# Editing a nanobody against a Hyphomonadaceae DUF3363 domain-containing protein

Target, a DUF3363 domain-containing protein from Hyphomonadaceae (possibly a single domain of it): MRLEELRRAAAGETNQSGRKYAALETGERFEGVFERTADLAQGRMAIIANEKAFAMVPWRPDLERQRGRSLVIEARERGISWTLPGGRQRGIGR

Starting nanobody, numbered sequentially along the chain: EVQLQASGGGLVQAGGSLRLSCAASGSLLNMYIMAWYRQSPGKERELVAKSNFGGTSYADSVKGRFTISNDAAKNTVDLQMNSLKPEDTAVYYCNAALFVPGPGELLKDDVWGQGTQVTVSS

Predicted structure:
């Protein structure tokens, strides 16, 4: 049920933007712009996108302050971490 | 809902080649990490090759001989096996796994296809 909603949201994003879903394993990084959110029954997801691909990650208040900006996210078992391009830490706890 | 069908197995002489294909139902391959595993009698199933956003990876025993590739038009994931050896004899399985950090919890899915027998004779 929850997985199907995620699948549908990702398919919708692909259909609207032509971008492909980025399937990330724990420890993998993805660079893109925090463009929008998707509100799912289980919670809000942030959509991070570049020209070819997008990732869907759990939304957080510290991430919201970076909306519209480019960042590098890293998938973790318990959510995500993020940094600004170029390796400087600008976010909370980084 | 997501179903996987592996094909392309058979009997081949050592040094030969085979190409395995994994067809998926639906349009969900673009969200899944695709992998090939194999299992010989009496042994644990082992990872052979994996394809995700970060690229491809291979077990050391097959590196340089096997190649995993995606065909989005056919909705398949293929395993090209060259320079086959008798130790490559096994049932080969394709796997699709979804790993997404969800709101409050990790979202997972793990789908397996039926196996296809590969037998390499000396």
């Amino acid at each position: 049920m929850r997985l199907e909603e995620l699948r549908r949201a990702a398919a919708g994003e692909t259909n609207q933007s032509g971008r492909k879903y980025a399937a990330l394993e724990t420890g993998e990084r993805f660079e893109g712009v925090f463009e929008r959110t998707a509100d799912l029954a289980q919670g809000r997801m942030a959509i991070i996108a570049n020209e070819k691909a997008f990732a869907m990650v759990p939304w957080r208040p510290d991430l919201e302050r970076q909306r519209g900006r480019s960042l590098v996210i890293e998938a973790r078992e318990r959510g995500i971490s993020w940094t600004l391009p170029g390796g400087r830490q600008r976010g909370i706890g980084r | 809902e997501v179903q996987l069908q592996a094909s392309g197995g058979g009997l081949v002489q050592a040094g030969g080649s085979l190409r395995l294909s994994c067809a998926a139902s639906g349009s969900l391959l673009n969200m899944y990490i695709m992998a090939w595993y194999r299992q010989s009698p009496g042994k644990e199933r082992e990872l052979v090759a994996k394809s995700n956003f970060g690229g491809t990876s291979y077990a050391d025993s097959v590196k340089g001989r096997f190649t995993i590739s995606n065909d989005a038009a056919k909705n398949t994931v293929d395993l090209q096996m060259n320079s086959l050896k008798p130790e490559d004899t096994a049932v080969y399985y394709c796997n699709a796994a979804l790993f997404v950090p969800g709101p409050g919890e990790l979202l997972k899915d793990d789908v397996w296809g039926q196996g296809t027998q590969v037998t390499v004779s000396s």

Nothing was tested at the bench, so all structures and binding effects here are computed predictions.

## Valine in place of Asn30, lysine in place of Phe53

Valine in place of Asn30 and lysine in place of Phe53, compared with the template (the best design so far, initially the starting nanobody), produced looser predicted binding. Asn30 in CDR1 had only grazed the target's Thr14 and Tyr21, while Phe53 in CDR2 had rested against its Ala22, Leu24, Phe30 and Ala53. The variant had no reliable pose. Putting a charge on that hydrophobic patch was a plausible cause, but the pair did not separate the edits.

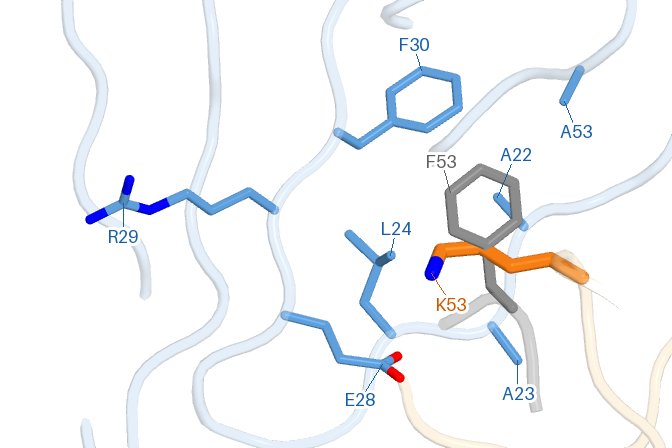
Lysine in place of Phe53 near target Ala22, Leu24, Phe30 and Ala53, with the old side chain gray, the new one orange and the target blue. Dashes in these pictures mark polar contacts in a single prediction; a bond that most other predictions lack is treated as absent in the text.

## Serine in place of Asn30

Introduced into the template, serine in place of Asn30 made no net change to predicted binding. The smaller side chain still brushed target Tyr21 but no longer Thr14, suggesting that this marginal contact mattered little. The template was unchanged.

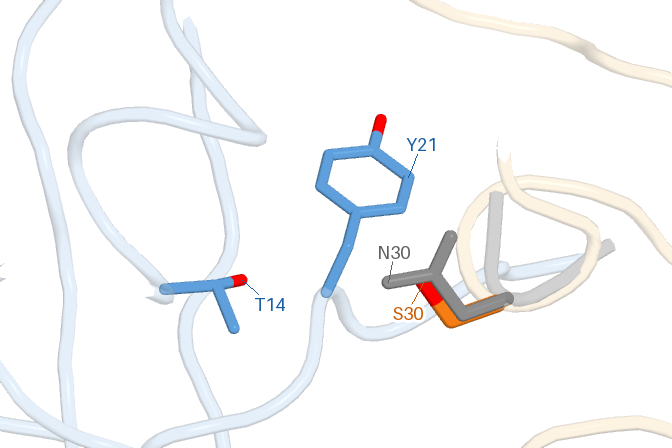
Serine in place of Asn30, with target Thr14 and Tyr21.

## Aspartate in place of Tyr32, leucine in place of Pro101

The variant with aspartate in place of Tyr32 and leucine in place of Pro101 lost predicted strength against the template. Tyr32 in CDR1 had hydrogen-bonded to target Arg7, and Pro101 in CDR3 had lain against target Pro58 and Gly79. No dependable pose emerged, and either edit could have been responsible.

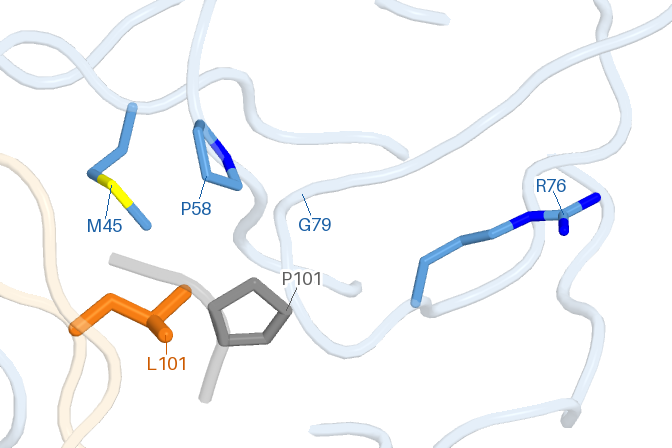
Leucine in place of Pro101, overlaid on the template's pose near target Met45, Pro58, Arg76 and Gly79.

## Glutamine in place of Pro101

Glutamine in place of Pro101 gave looser predicted binding than the template. The pose was too uncertain to read, but a polar amide may have suited the nonpolar surface at target Pro58 and Gly79 poorly.

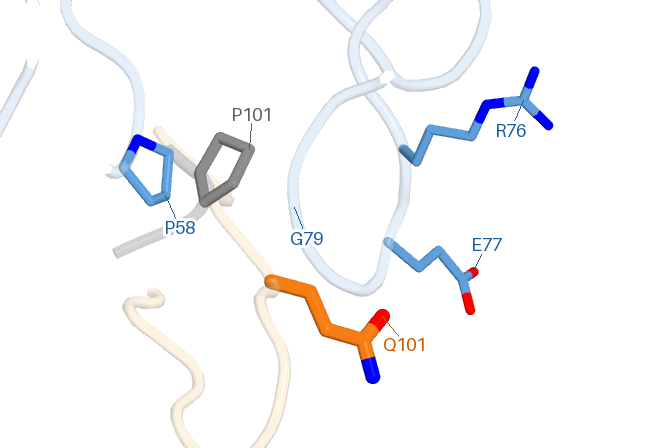
Glutamine in place of Pro101, overlaid on the template's pose near target Pro58, Arg76, Glu77 and Gly79.

## Glutamine in place of Glu105

Putting glutamine in place of Glu105 left predicted binding essentially unchanged. This CDR3 residue gave up a salt bridge to target Arg2 for a glancing contact with Glu77. Binder Leu98 and Phe99 picked up target Tyr21, while contacts from binder Met31 to target Leu6, and from binder Lys50 and Asn52 to target Glu25, fell away. The salt bridge appeared dispensable, and the template stayed.

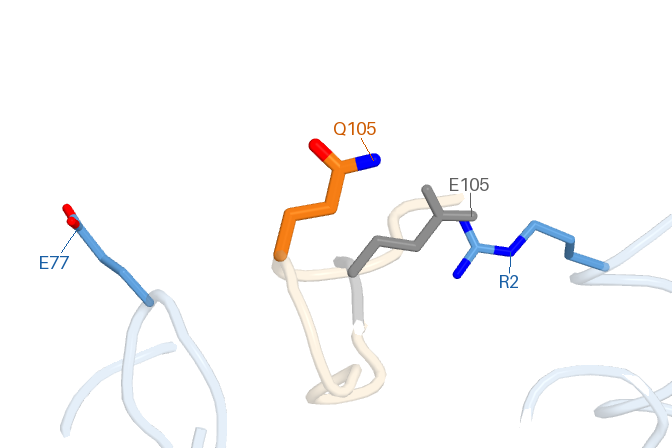
Glutamine in place of Glu105, with target Arg2 and Glu77.

## Aspartate in place of Tyr32, lysine in place of Phe53

With aspartate in place of Tyr32 and lysine in place of Phe53, the modelled interaction weakened. Both edits swapped a contacting aromatic residue for a charged one, at target Arg7 and the Leu24/Phe30 patch respectively. The variant could not be placed reliably, and their separate effects were unclear.

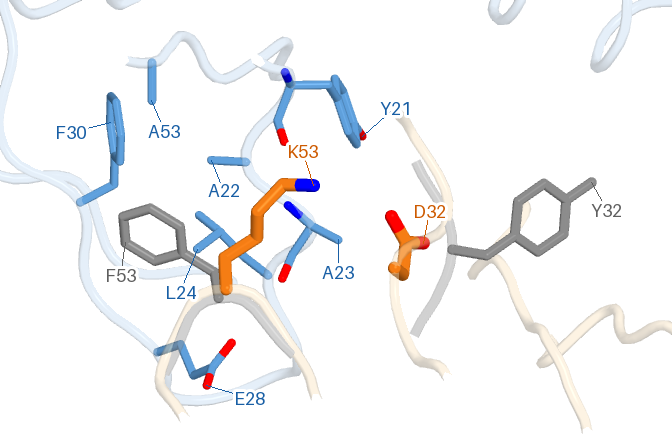
Aspartate in place of Tyr32 and lysine in place of Phe53, overlaid on the template's pose near target Tyr21, Ala22, Leu24 and Phe30.

## Phenylalanine in place of Tyr32

Phenylalanine in place of Tyr32 produced looser predicted binding than the template, without a trustworthy pose. Only the hydroxyl had been removed, which suggested that the ring could not stand in for the hydrogen bond to target Arg7.

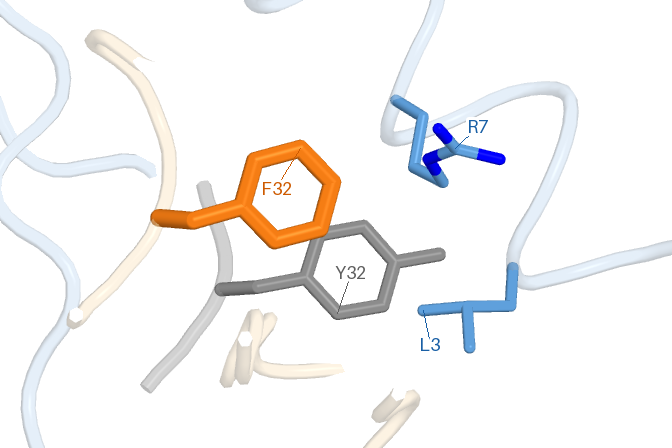
Phenylalanine in place of Tyr32, with target Leu3 and Arg7.

## Aspartate in place of Tyr32

Introduced alone, aspartate in place of Tyr32 caused a predicted loss in binding, again with an uncertain pose. A carboxylate can pair well with arginine, but this short one may have been unable to reach target Arg7 as tyrosine had.

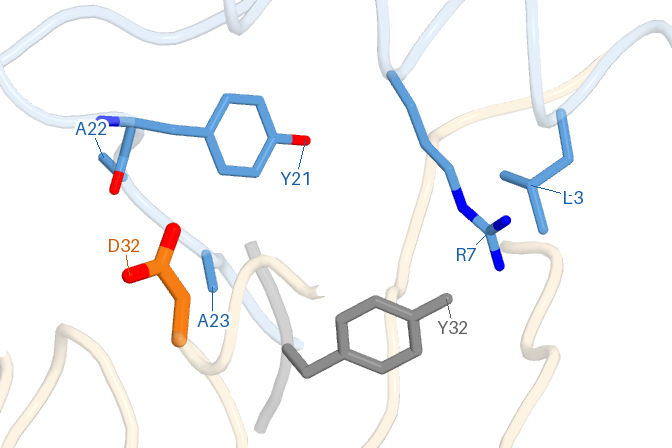
Aspartate in place of Tyr32, overlaid on the template's pose near target Leu3, Arg7 and Tyr21.

## Lysine in place of Val100

The variant with lysine in place of Val100 lost predicted strength against the template. This CDR3 valine had nestled against Leu6 on a target helix. No reliable pose was found, though a charge would probably be costly to bury there.

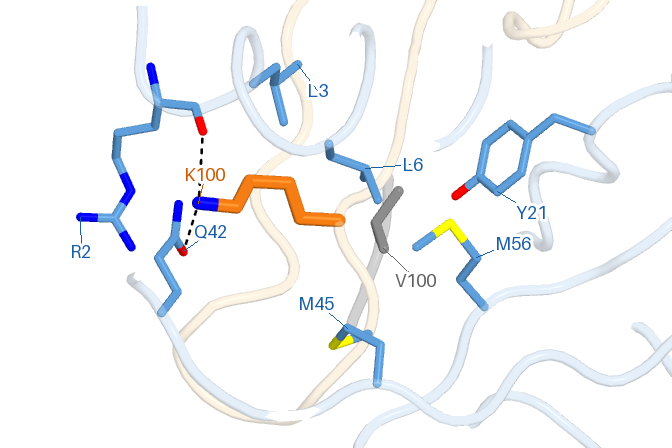
Lysine in place of Val100, with target Leu3, Leu6, Tyr21 and Met45.

## Phenylalanine in place of Pro101

Phenylalanine in place of Pro101 produced tighter predicted binding than the template. The ring kept proline's contacts with target Pro58 and Gly79 and added Leu24, Val57, Ala75 and Ile80, apparently filling a hydrophobic pocket that proline had only partly covered and glutamine had not suited.

Elsewhere, binder Met31 traded target Leu6 for Ala11, binder Leu98 reached target Arg7 and Tyr21, and binder Lys50 and Asn52 lost some contact with target Glu25. Several of these shifts had also accompanied glutamine at 105 without benefit, pointing to the ring itself. This variant became the template.

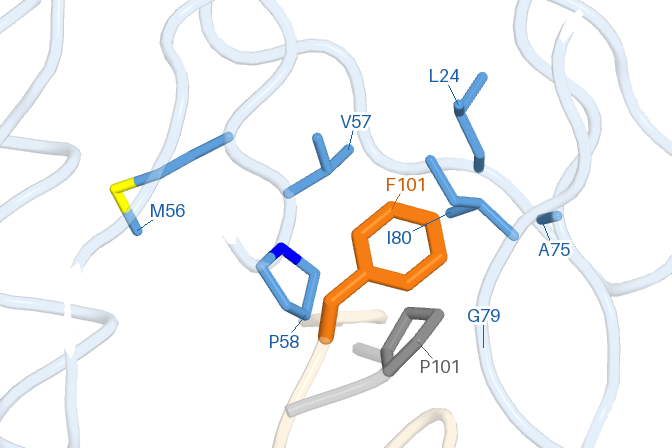
Phenylalanine in place of Pro101, with target Leu24, Val57, Pro58, Ala75, Gly79 and Ile80.

## Phenylalanine in place of Met31, threonine in place of Ile33

Introduced into the new template, phenylalanine in place of Met31 and threonine in place of Ile33 produced a predicted loss in binding. In CDR1, the ring retained target Ala10, Ala11 and Tyr21 but lost Arg7. The smaller threonine only skimmed target Ala23, whereas isoleucine had pressed against both Ala23 and Glu25. Binder Leu106 gained contact with Glu25, but thinner CDR1 packing probably outweighed it. Neither edit could be singled out.

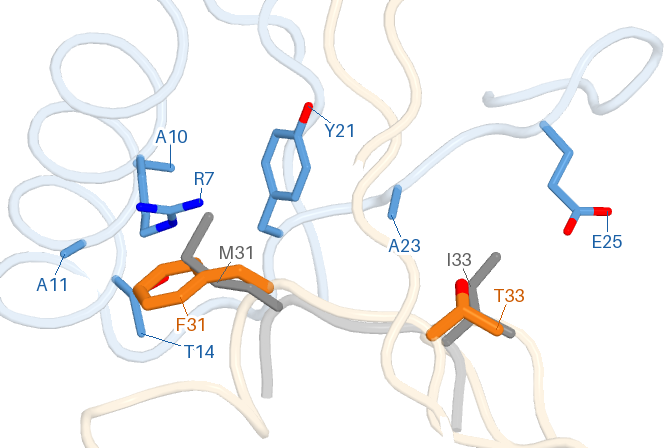
Phenylalanine in place of Met31 and threonine in place of Ile33, with target Arg7, Ala10, Ala11, Tyr21, Ala23 and Glu25.

## Leucine in place of Gly54

The variant with leucine in place of Gly54 kept the template's predicted strength. Neither residue at this CDR2 position made lasting contact with the target, although neighboring Phe53 regained target Ala53. The edit was not carried forward.

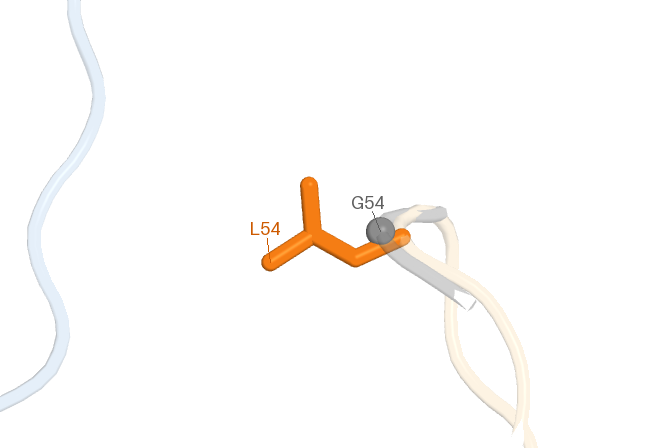
Leucine in place of Gly54, with no target residue near enough to draw.

## Lysine in place of Phe53

Lysine in place of Phe53, this time alone, gave looser predicted binding than the template. It held on to target Ala22 but lost Leu24 and Phe30. Binder Asn52 gained a hydrogen bond to target Glu28, which apparently could not replace the ring's hydrophobic packing.

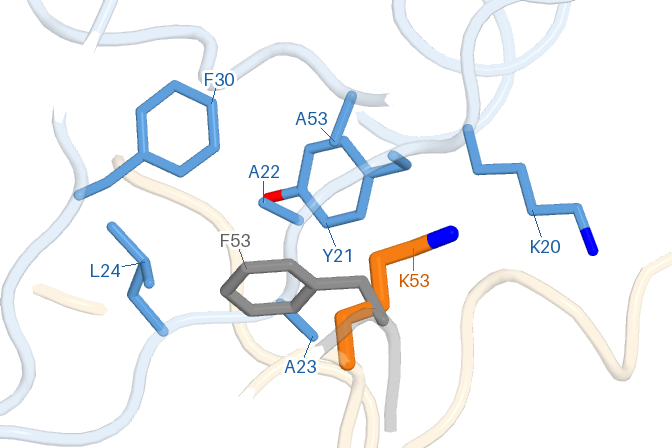
Lysine in place of Phe53, with target Ala22, Leu24 and Phe30.

## Arginine in place of Ala97, arginine in place of Leu106

Adding arginine in place of Ala97 and arginine in place of Leu106, both in CDR3, produced a predicted gain in binding. Position 97 had no persistent target contact before or after. Leu106 had leaned on target Glu77, with a hydrogen bond between their backbones. Arg106 instead hydrogen-bonded to the backbone of target Leu24 and Arg76, and both bonded to and lay against Thr26.

Arginine's length and hydrogen-bond donors seemed well suited to bridging these target loops, although Arg97 could have contributed indirectly. Both edits entered the template.

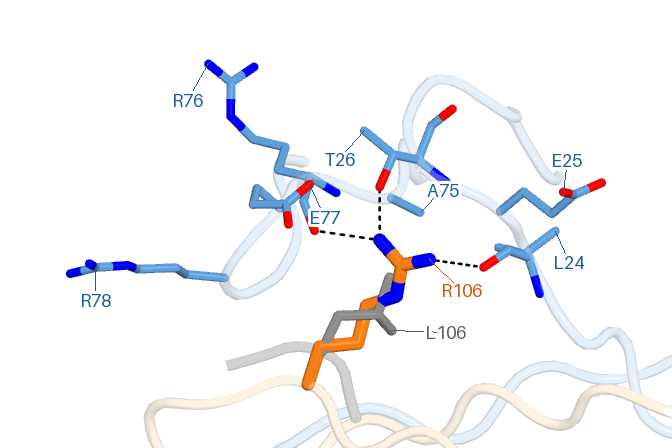
Arginine in place of Leu106, with target Leu24, Thr26, Arg76 and Glu77.

## Aspartate in place of Tyr32 on the updated template

With aspartate in place of Tyr32, the modelled interaction lost a great deal of strength. The hydrogen bond to target Arg7 vanished, and aspartate found no stable partner, consistent with insufficient reach. Binder Met31 also lost target Ala11, while binder Arg106 lost its packing against target Thr26 and its bond to Arg76, suggesting that Tyr32 helped seat the wider interface.

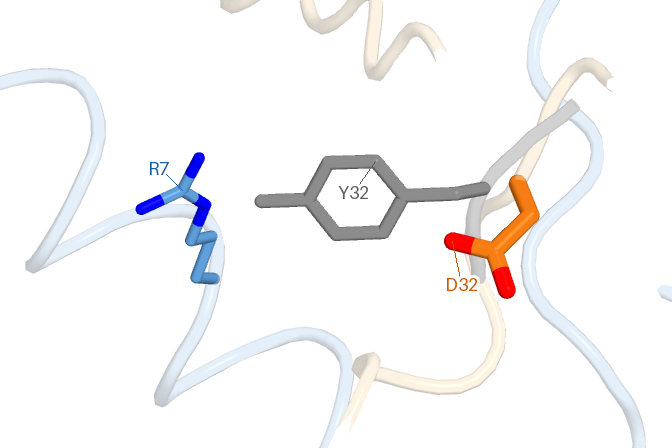
Aspartate in place of Tyr32, with target Arg7.

## Phenylalanine in place of Pro103

Phenylalanine in place of Pro103 produced tighter predicted binding than the template. In that template, this CDR3 proline had touched only target Gln42. The ring spread across Gln42, Gly43, Arg44, Met45 and Pro58, and covering this largely strand surface probably explained the gain.

Binder Phe101 gave up target Pro58 and made contact with Leu24, binder Val100 traded target Tyr21 for Leu3, and binder Arg106 stopped packing against target Thr26. This variant became the template.

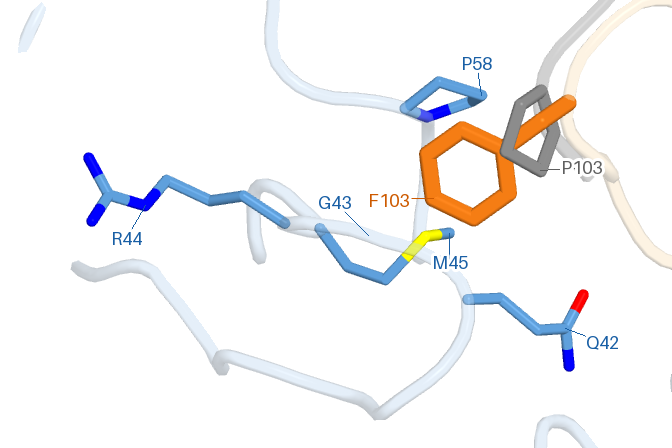
Phenylalanine in place of Pro103, with target Gln42, Gly43, Arg44, Met45 and Pro58.

## Serine in place of Gly102

Introduced into the template, serine in place of Gly102 made no net change to predicted binding. This CDR3 glycine had lightly touched target Leu6, Pro58 and Arg94, whereas serine hydrogen-bonded to target Arg2 and Gln42. The new bonds may merely have replaced bonds to water. The edit was not kept.

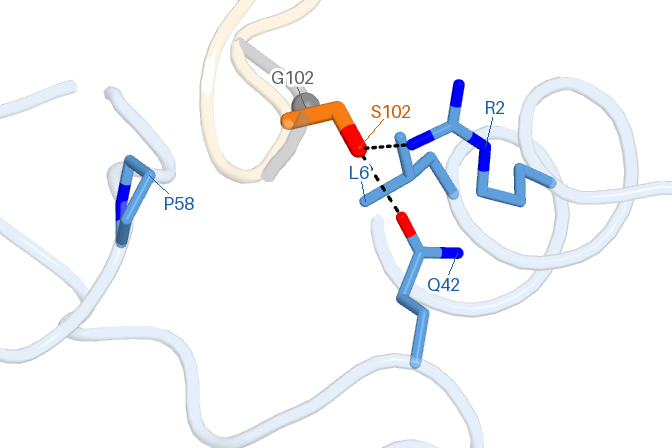
Serine in place of Gly102, with target Arg2, Leu6, Gln42 and Pro58.

## The resulting design and what the target favors

The best design carried Arg97, Phe101, Phe103 and Arg106, all in CDR3. It had a confidently modelled interface and far stronger predicted binding than the starting nanobody.

Its sequence: EVQLQASGGGLVQAGGSLRLSCAASGSLLNMYIMAWYRQSPGKERELVAKSNFGGTSYADSVKGRFTISNDAAKNTVDLQMNSLKPEDTAVYYCNARLFVFGFGERLKDDVWGQGTQVTVSS

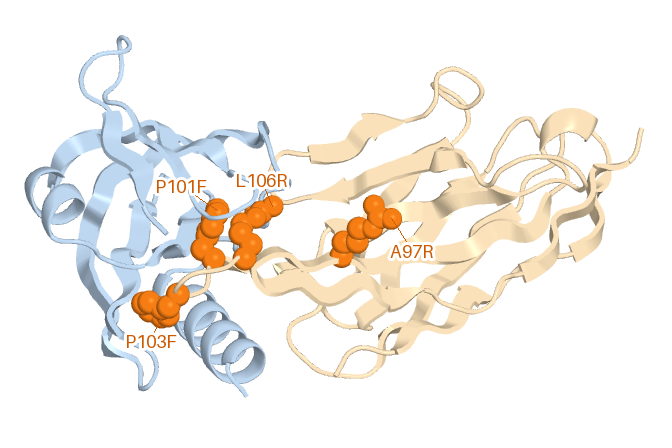
The final complex, with the target pale blue, the binder pale orange and the side chains that differ from the start as orange spheres.

The predictions favored aromatic rings at three binder positions: Phe53 against target Ala22, Leu24 and Phe30; Phe101 among target Leu24, Val57, Ala75 and Ile80; and Phe103 across target Gln42 to Met45 and Pro58. They also favored a long hydrogen-bond donor at 106, reaching target Leu24, Thr26 and Arg76, though Arg106 was only tried together with Arg97. Tyrosine was preferred to both substitutes at 32, even though its bond to target Arg7 was not among the final model's contacts.

Nonpolar binder residues Met31, Ile33 and Val100 supplied further packing. Binder Lys50 and Asp109 formed salt bridges to target Glu25 and Arg7, but were never varied.

The predictions argued against lysine at 53 or 100, glutamine at 101, aspartate or phenylalanine at 32, and the combination of Phe31 with Thr33. The single edits at 30, 54, 102 and 105 made little computed difference, even when they added hydrogen bonds or removed a salt bridge.